# Single mutations in a nanobody against an acetyltransferase from Pseudomonadota

The target is a ribosomal protein N-acetylase, an acetyltransferase from Pseudomonadota.

Target sequence: MPSSVNLFPEPIHTQSFSLEGVAESDFESLYAVASDPLIWEQHPESNRWQRDVFSVFFANGLANDLGCFVIRERLTQEVVGSTRYYGYDETDRCVRIGFTFLARKHWGTSANREIKDGMLERAFKLCESVLFDIGPENRRSITAVEKLGGVYSHTESPTKAVYVLKSSQWAPVG

Starting nanobody, with residues numbered sequentially along the chain: QVQLQESGGGLVQPGGSLRLSCAASGTLTSKNFLGWYRQAPGKERELVASIFGGGFAIYAESVEGRFTISRDNVKNTLYLQMNSLKPEDTAMYYCRDIISDSWGQGTQVTVSS

Folding the sequences together gives this model.
């Protein structure tokens, strides 16, 4: 029997982006994006733009066994952010998507939706639902998940609200 | 939890070199994110250098080009090669497993004429 879930760092290709497994050598290019404090201003840990704080965030991504990705624009090869799977639960047939950040030039575009649709397509081959852990004050992320069809489930802590998207509720664009 | 023990500190003249070692009691793997910190008297601890499991290193601007961090996962040891030492490098130096938040007891480096 396979010893692991096949959600792993095999690339995900979308129309405009590639998602490839993160490597240690991606630190500086990802930090060049993440060092923008405005990316984190609504996030509960709003100091991730600081190099030492980001290095811990990045190290946890490297250690992630389910898949942590560098997001690149396909046309320019520019690194524009990162995203990951985590919290796979075989019994409940669910996985989490999060730790997503994108360069601000992609905010208010179809970029987040395109990227999340690619990740959801893979996730729903094995899972019935995807969960999103979002800071209650992170309005941008909440809006993005609601547009995907995600529904508020519960608040787990003062810094964590949980949104659930079931495969039956997901209507990919394109 | 990994237990960590530093060694190699001492007194050195400006411009000199020292090599610090940090022995880990447990097995170091590709998932350990390790670092050297320092604390001068009356100041907060600050990160000097850190290294991922595959050997990619990150340096504070104040030491880049002069210090080199390295690790030997077979020997379970973290190193800091310090060259071109300056008086402002005087501090207690600590090694840390950054993810598990495990610290060594420190080794003193003093740079003085």
């Amino acid at each position: 029997m396979p010893s692991s879930v096949n959600l792993f760092p095999e690339p995900i290709h979308t129309q405009s982006f590639s998602l490839e497994g993160v490597a240690e050598s991606d630190f500086e290019s990802l930090y060049a994006v993440a060092s923008d404090p405005l990316i984190w201003e609504q996030h509960p840990e709003s100091n991730r733009w600081q190099r030492d704080v980001f290095s811990v965030f990045f190290a946890n991504g490297l250690a992630n066994d389910l898949g942590c990705f560098v997001i690149r624009e396909r046309l320019t090869q520019e690194v524009v952010g990162s995203t990951r799977y985590y919290g796979y639960d075989e019994t409940d047939r669910c996985v989490r998507i999060g730790f997503t950040f994108l360069a601000r030039k992609h905010w208010g575009t179809s970029a987040n939706r395109e990227i999340k649709d690619g990740m959801l397509e893979r996730a729903f081959k094995l899972c019935e639902s995807v969960l999103f852990d979002i800071g209650p004050e992170n309005r941008r992320s909440i809006t993005a998940v609601e547009k995907l069809g995600g529904v508020y489930s519960h608040t787990e802590s003062p810094t964590k609200a949980v949104y659930v998207l079931k495969s039956s509720q997901w209507a990919p664009v394109g | 939890q990994v237990q960590l023990q530093e060694s190699g500190g001492g007194l050195v003249q400006p411009g000199g070199s020292l090599r610090l070692s940090c022995a880990a009691s447990g097995t170091l793997t590709s998932k350990n994110f390790l670092g050297w910190y320092r604390q001068a008297p009356g100041k907060e601890r600050e990160l000097v250098a850190s290294i991922f499991g595959g050997g990619f290193a990150i340096y504070a601007e104040s030491v880049e080009g002069r210090f080199t961090i390295s690790r030997d996962n077979v020997k379970n040891t973290l190193y800091l090669q310090m060259n071109s030492l300056k008086p402002e490098d005087t501090a207690m130096y600590y090694c840390r497993d950054i993810i598990s938040d495990s610290w060594g007891q420190g080794t003193q480096v003093t740079v003085s004429s």

All structures, contacts and effects on binding described here are computed predictions, and none has been tested at the bench.

**1.** The first mutant carries F33Y in CDR1 of the binder. In the starting design, F33 packs against S55 and A59 of the target. Affinity of the binder for the target following F33Y, with the starting design as reference, is predicted to increase. The modelled Y33 keeps both packing contacts and adds a hydrogen bond to S55. Tyrosine retains the aromatic ring of phenylalanine and brings a hydroxyl group, so the likely benefit is a polar partner for S55 at no cost in packing. F33Y is carried forward as the running best.

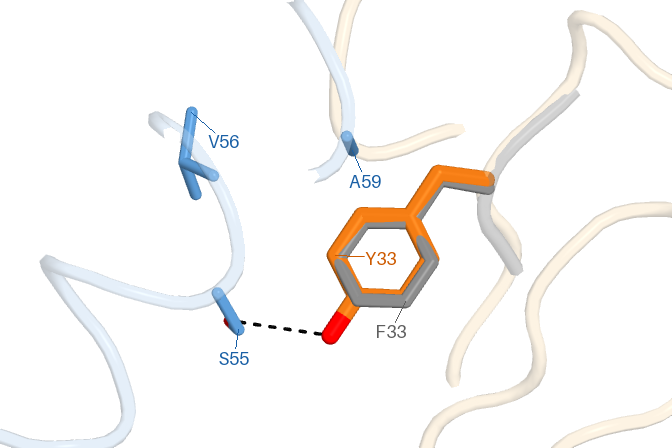
F33Y, with the old side chain in gray, the new one in orange and target residues S55, V56 and A59 in blue. Each close-up shows one of several predicted models, with close polar atoms joined by dashes; only those that persist from model to model count as bonds in the text.

**2.** The next mutation is G55D, in CDR2. G55 has no side chain, and it meets the target through a hydrogen bond from its backbone to E24. The G55D variant looks like a much worse binder than the running best, according to the predictions. The model does not settle on a reliable placement for D55, so no new contacts can be described. One plausible reason is that a side chain is now present where there was none, and that its negative charge is unwelcome close to the negative charge of E24. The running best is unchanged.

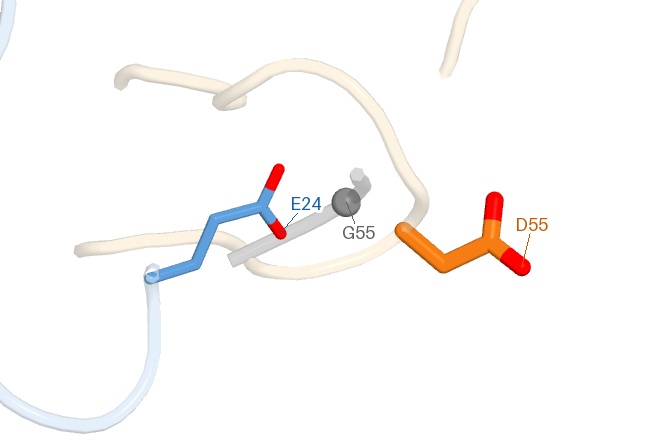
G55D, shown with target residue E24.

**3.** This mutant returns to position 33 with Y33M. In the running best, Y33 hydrogen-bonds to S55 and packs against S55 and A59. If Y33M is tested, it is expected to come out far behind the running best. No trustworthy pose emerges for M33. Methionine is nonpolar and flexible, and it has neither the ring nor the hydroxyl of tyrosine; the loss of both probably matters. Y33 stays.

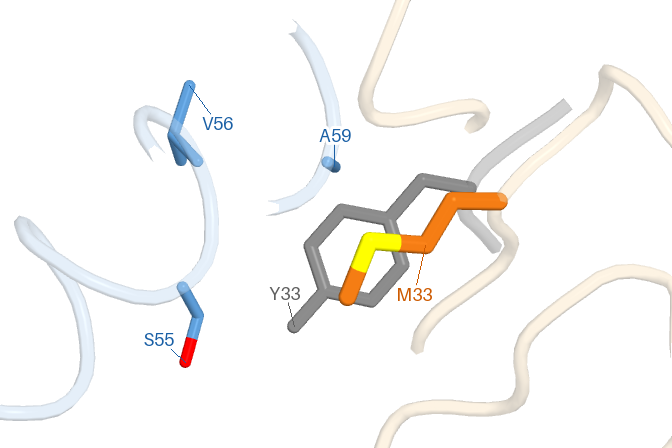
Y33M, shown with target residues S55, V56 and A59.

**4.** Y33L places a branched, nonpolar side chain at the same position, replacing the tyrosine that bonds to S55 and packs on S55 and A59. Predicted affinity of the binder for the target following Y33L, with the running best as reference, decreases strongly. L33 still packs against S55 and A59 in the model, but the hydrogen bond to S55 is gone. The backbone hydrogen bond from G55 to E24 is also missing. Leucine can fill space but cannot replace the polar contact, which probably accounts for part of the loss. The mutation is dropped.

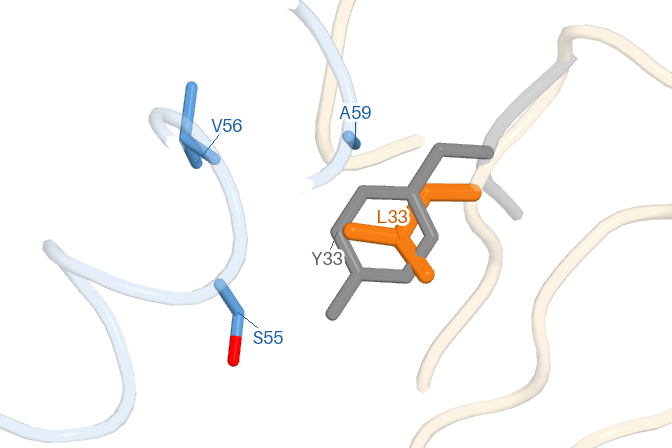
Y33L, shown with target residues S55, V56 and A59.

**5.** Y33E exchanges the same tyrosine, with its hydrogen bond to S55 and its packing on S55 and A59, for a negatively charged residue. The Y33E variant looks like a far worse binder than the running best in the predictions. The placement of E33 is too uncertain to assign contacts. Glutamate is polar, but it lacks an aromatic ring and carries a charge, which is likely a poor match for a position that packs against A59. The running best keeps Y33.

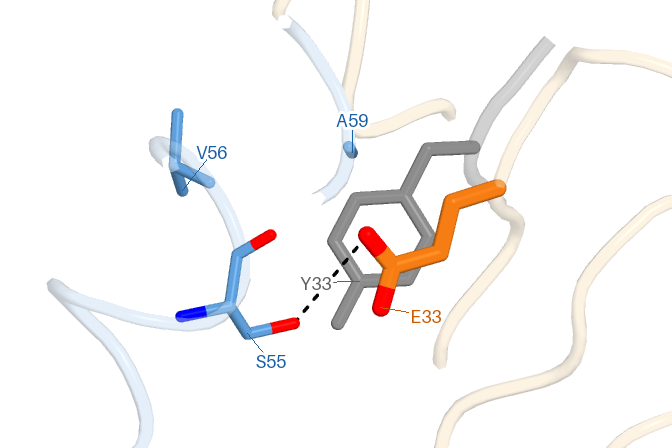
Y33E, shown with target residues S55, V56 and A59.

**6.** F56N alters the end of the glycine-rich stretch in CDR2. F56 hydrogen-bonds to E24 through its backbone, while its side chain packs on E24 and F27. If F56N is tested, it is predicted to come out behind the running best. N56 keeps the backbone hydrogen bond and some packing on E24, but no longer reaches F27. Asparagine is smaller and polar, so the deficit probably reflects lost aromatic, nonpolar surface. F56 is retained.

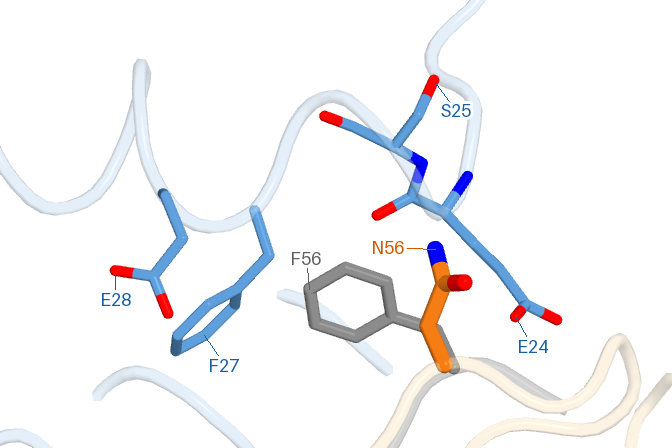
F56N, shown with target residues E24, S25, F27 and E28.

**7.** I58L, also in CDR2, swaps one nonpolar side chain for another of the same size but different branching. I58 packs against F27 of the target. Affinity of the binder for the target following I58L, with the running best as reference, is predicted to increase. L58 also packs against F27, whereas F56 loses its own contact with that residue. The listed contacts therefore do not explain the gain; a better fit of leucine's shape is possible but unproven. I58L joins F33Y in the running best.

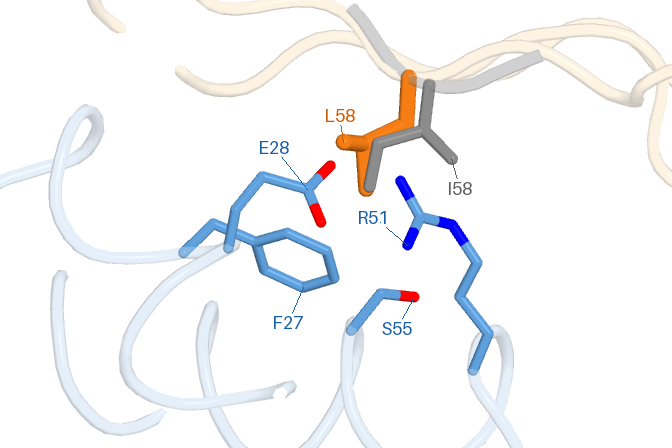
I58L, shown with target residues F27, E28, R51 and S55.

**8.** F52R changes the CDR2 residue with the broadest set of contacts: F52 packs on E24, F27, F58, A59 and L62. The F52R variant looks like a much worse binder than the running best, as modelled. R52 has no dependable pose, so its contacts remain undefined. Most of the target residues around F52 are nonpolar, and a positively charged side chain is likely a poor substitute for an aromatic one there. F52 remains in place.

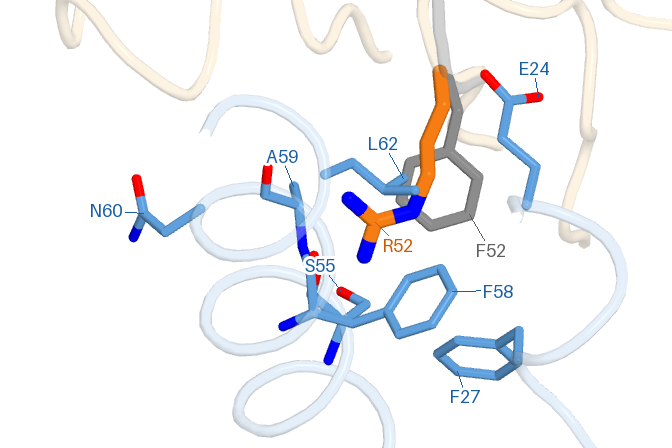
F52R, laid onto the earlier design's pose and shown with target residues E24, F27, S55, F58, A59, N60 and L62.

**9.** Y33L is examined again, now with L58 in the background. In this running best, Y33 hydrogen-bonds to S55 and packs on S55, V56 and A59. If Y33L is tested in this context, it should, by prediction, come out far behind the running best. L33 packs on S55 and A59 but loses V56 and the hydrogen bond. F56 regains packing on F27, which evidently does not compensate. As in the earlier background, the missing polar contact is a likely contributor. The mutation is not kept.

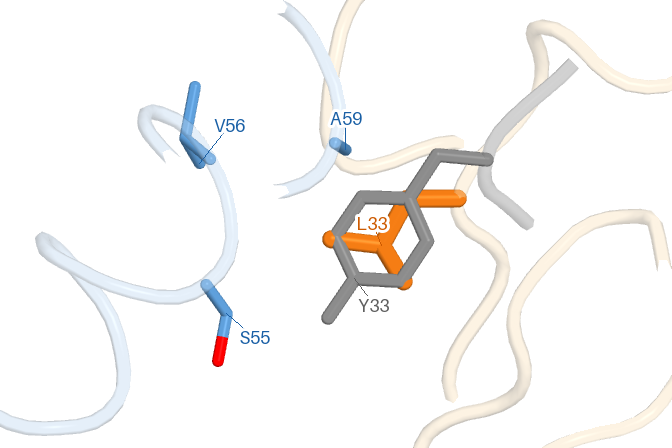
Y33L in the background containing L58, shown with target residues S55, V56 and A59.

**10.** Y33T keeps a hydroxyl group at position 33 but removes the ring of the tyrosine that bonds to S55 and packs on S55, V56 and A59. Predicted affinity of the binder for the target following Y33T, with the running best as reference, decreases sharply. T33 packs only on A59, with no hydrogen bond to S55. Several contacts shift elsewhere: L47 packs on D52, I98 on V56 and I99 on A59, while F52 loses F27. Threonine is probably too small to replace tyrosine, hydroxyl or not. Y33 is retained.

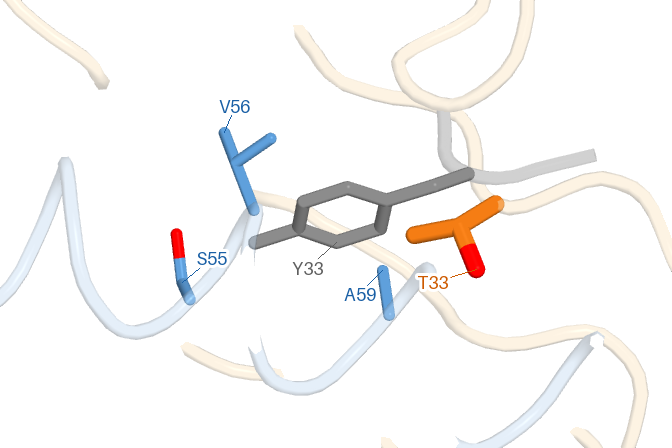
Y33T, shown with target residues S55, V56 and A59.

**11.** G55P returns to the CDR2 glycine whose backbone hydrogen-bonds to E24. The G55P variant looks like a far worse binder than the running best in the predictions. P55 makes only marginal contact with E24, and the hydrogen bond is lost, although F56 gains packing on F27. Proline has no backbone NH and is much more rigid than glycine, so it is likely ill-suited to a position that works through its backbone. G55 stays.

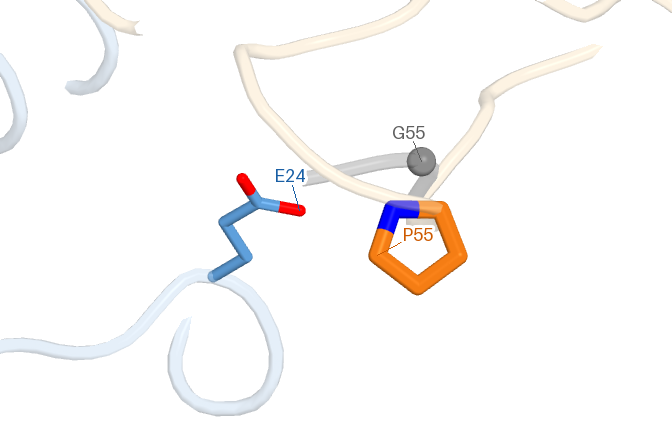
G55P, shown with target residue E24.

**12.** F56Y adds a hydroxyl group to an aromatic residue that hydrogen-bonds to E24 through its backbone and packs on E24 and S25. If F56Y is tested, it is expected to come out about level with the running best. Y56 reproduces the same backbone hydrogen bond and the same packing. The ring is preserved and the hydroxyl finds no new partner in the model, which fits the absence of a clear change. With no predicted advantage, the mutation is not carried forward.

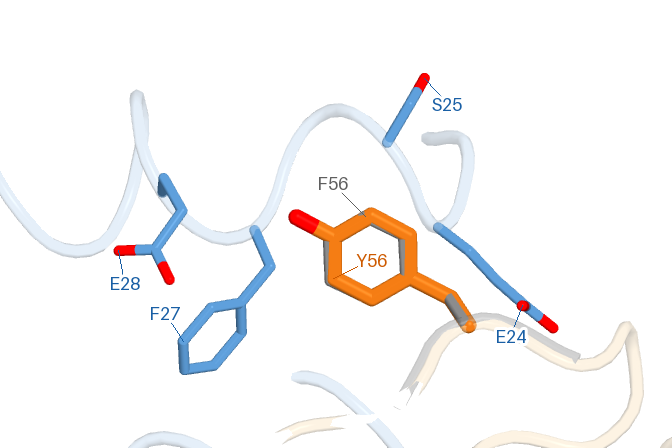
F56Y, shown with target residues E24, S25, F27 and E28.

**13.** G55K puts a long, positively charged side chain at the glycine whose backbone bonds to E24. Affinity of the binder for the target following G55K, with the running best as reference, is predicted to decrease greatly. K55 cannot be placed with confidence. Lysine's charge is opposite to that of E24, yet this offers no predicted rescue; the bulk of any side chain at this position may be the larger problem. The running best keeps its glycine.

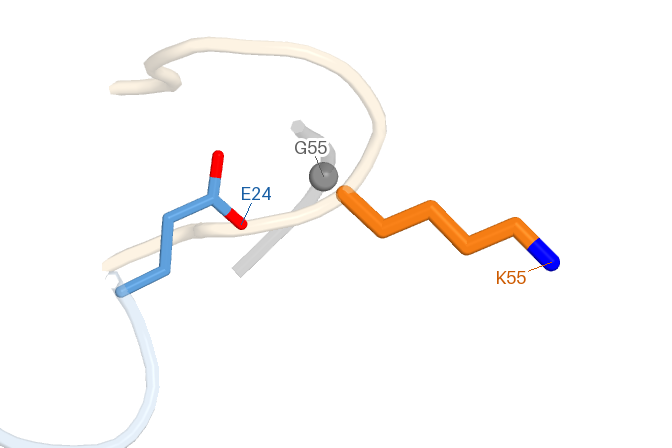
G55K, shown with target residue E24.

**14.** G54S modifies the neighboring glycine, which also hydrogen-bonds to E24 through its backbone. The G54S variant looks like a much worse binder than the running best, again by prediction. S54 keeps that bond and adds another to E24 from its side chain. However, the backbone bonds of G55 and F56 to E24 disappear, and F52 loses F27. New packing by F56 on F27, I98 on V56 and I99 on A59 does not offset this. Even a small side chain here probably disturbs the neighboring contacts. G54 is retained.

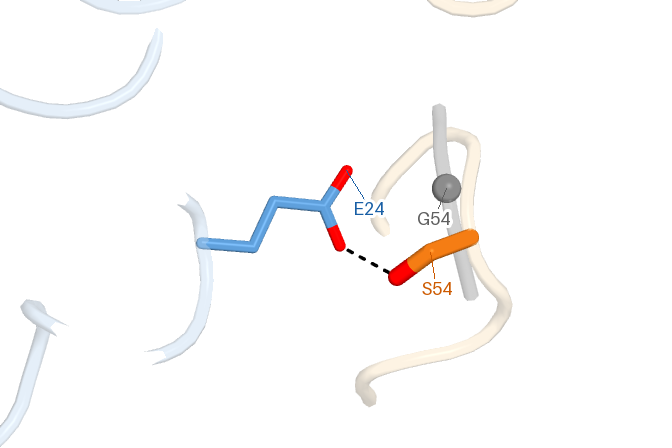
G54S, shown with target residue E24.

**15.** F56N is repeated in the background containing L58, where F56 bonds to E24 through its backbone and packs on E24 and S25. If F56N is tested here, it should, by prediction, fall behind the running best. N56 retains the backbone bond and packing on E24 but loses S25. The smaller, nonaromatic side chain again offers less contact surface, a likely reason for the deficit. F56 stays.

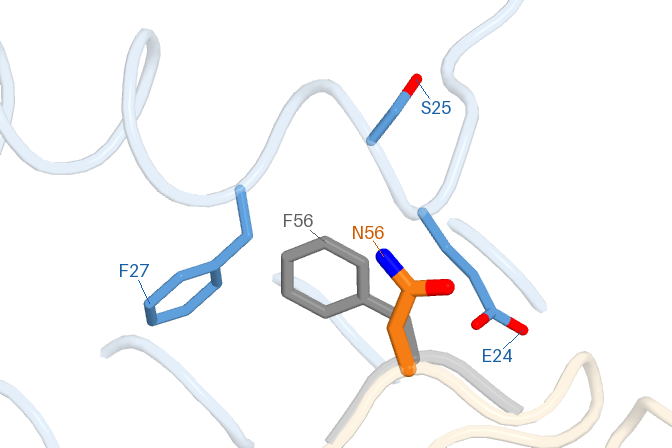
F56N in the background containing L58, shown with target residues E24, S25 and F27.

**16.** I98Y enlarges a CDR3 residue that has only marginal contact with V56. Predicted affinity of the binder for the target following I98Y, with the running best as reference, decreases. Y98 nevertheless packs more fully on V56, so the contacts at this position do not explain the result. The mutation is not adopted.

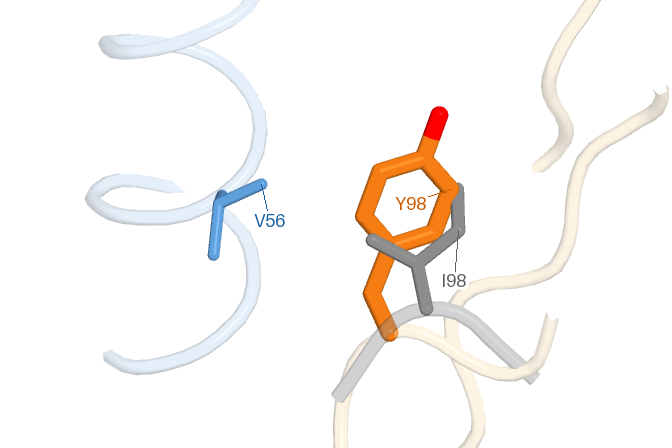
I98Y, shown with target residue V56.

**17.** G55Y places a large aromatic side chain at the glycine whose backbone bonds to E24. The G55Y variant looks like a far worse binder than the running best in the predictions. Y55 has no well-defined position in the model. Its size is likely incompatible with a site occupied by a residue without a side chain. G55 is kept.

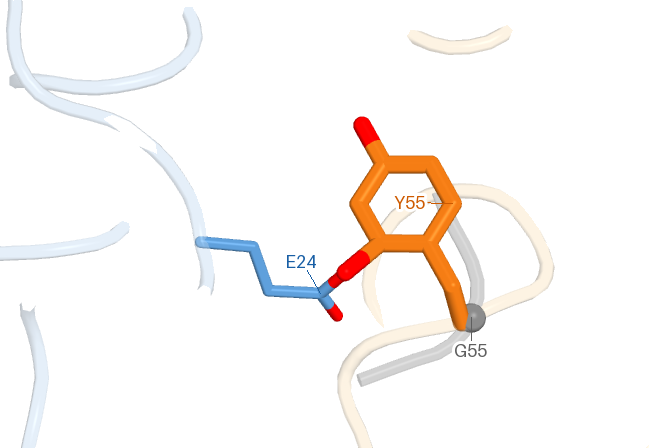
G55Y, shown with target residue E24.

The overall best is therefore the F33Y/I58L double mutant, which is predicted to bind far better than the starting design. Each mutation gives a predicted gain when added singly, F33Y to the starting design and I58L to the F33Y mutant.

Final sequence: QVQLQESGGGLVQPGGSLRLSCAASGTLTSKNYLGWYRQAPGKERELVASIFGGGFALYAESVEGRFTISRDNVKNTLYLQMNSLKPEDTAMYYCRDIISDSWGQGTQVTVSS

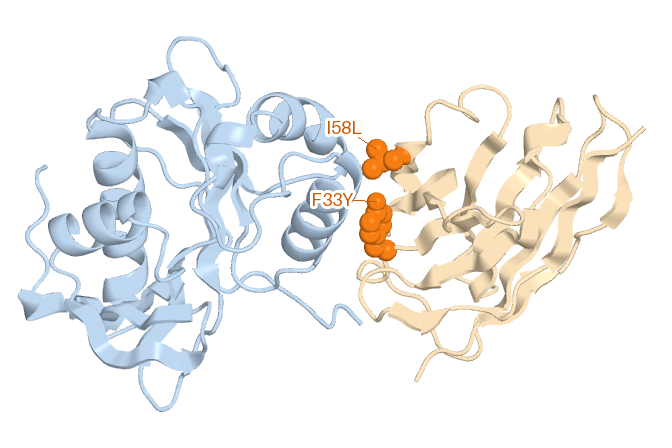
The whole final complex, with the target in pale blue, the binder in pale orange and the side chains that differ from the start as orange spheres.

**What this target wants from a binder**

The predictions favor a binder that pairs aromatic and nonpolar side chains in CDR1 and CDR2 with a glycine-rich turn facing E24. At position 33, tyrosine is preferred: it combines a ring that packs near S55, V56 and A59 with a hydroxyl that bonds to S55. Phenylalanine is predicted to be weaker, and leucine, methionine, threonine and glutamate fall far behind tyrosine. Neither nonpolar bulk nor a small hydroxyl-bearing side chain is enough alone.

Positions 54 and 55 favor glycine. Aspartate, lysine, proline and tyrosine all fail badly in the predictions at 55, as does serine at 54, so side chains of any kind are best avoided there, even ones that could bond to or attract E24. G53 makes a similar backbone bond, but no mutation probes it.

Position 52 favors a large aromatic residue against the nonpolar patch of F27, F58, A59 and L62; arginine, the only alternative examined, is strongly disfavored. Position 56 also favors an aromatic ring, with phenylalanine and tyrosine about equal and asparagine worse in both backgrounds. At position 58, leucine is preferred over isoleucine against F27, for reasons the contacts leave open. At position 98, tyrosine is disfavored despite its added packing, a reminder that more contact does not guarantee a better prediction. Finally, K31 packs on A63 and forms a salt bridge with D65 in the final model; a positive charge there makes chemical sense, though its contribution is untested even computationally.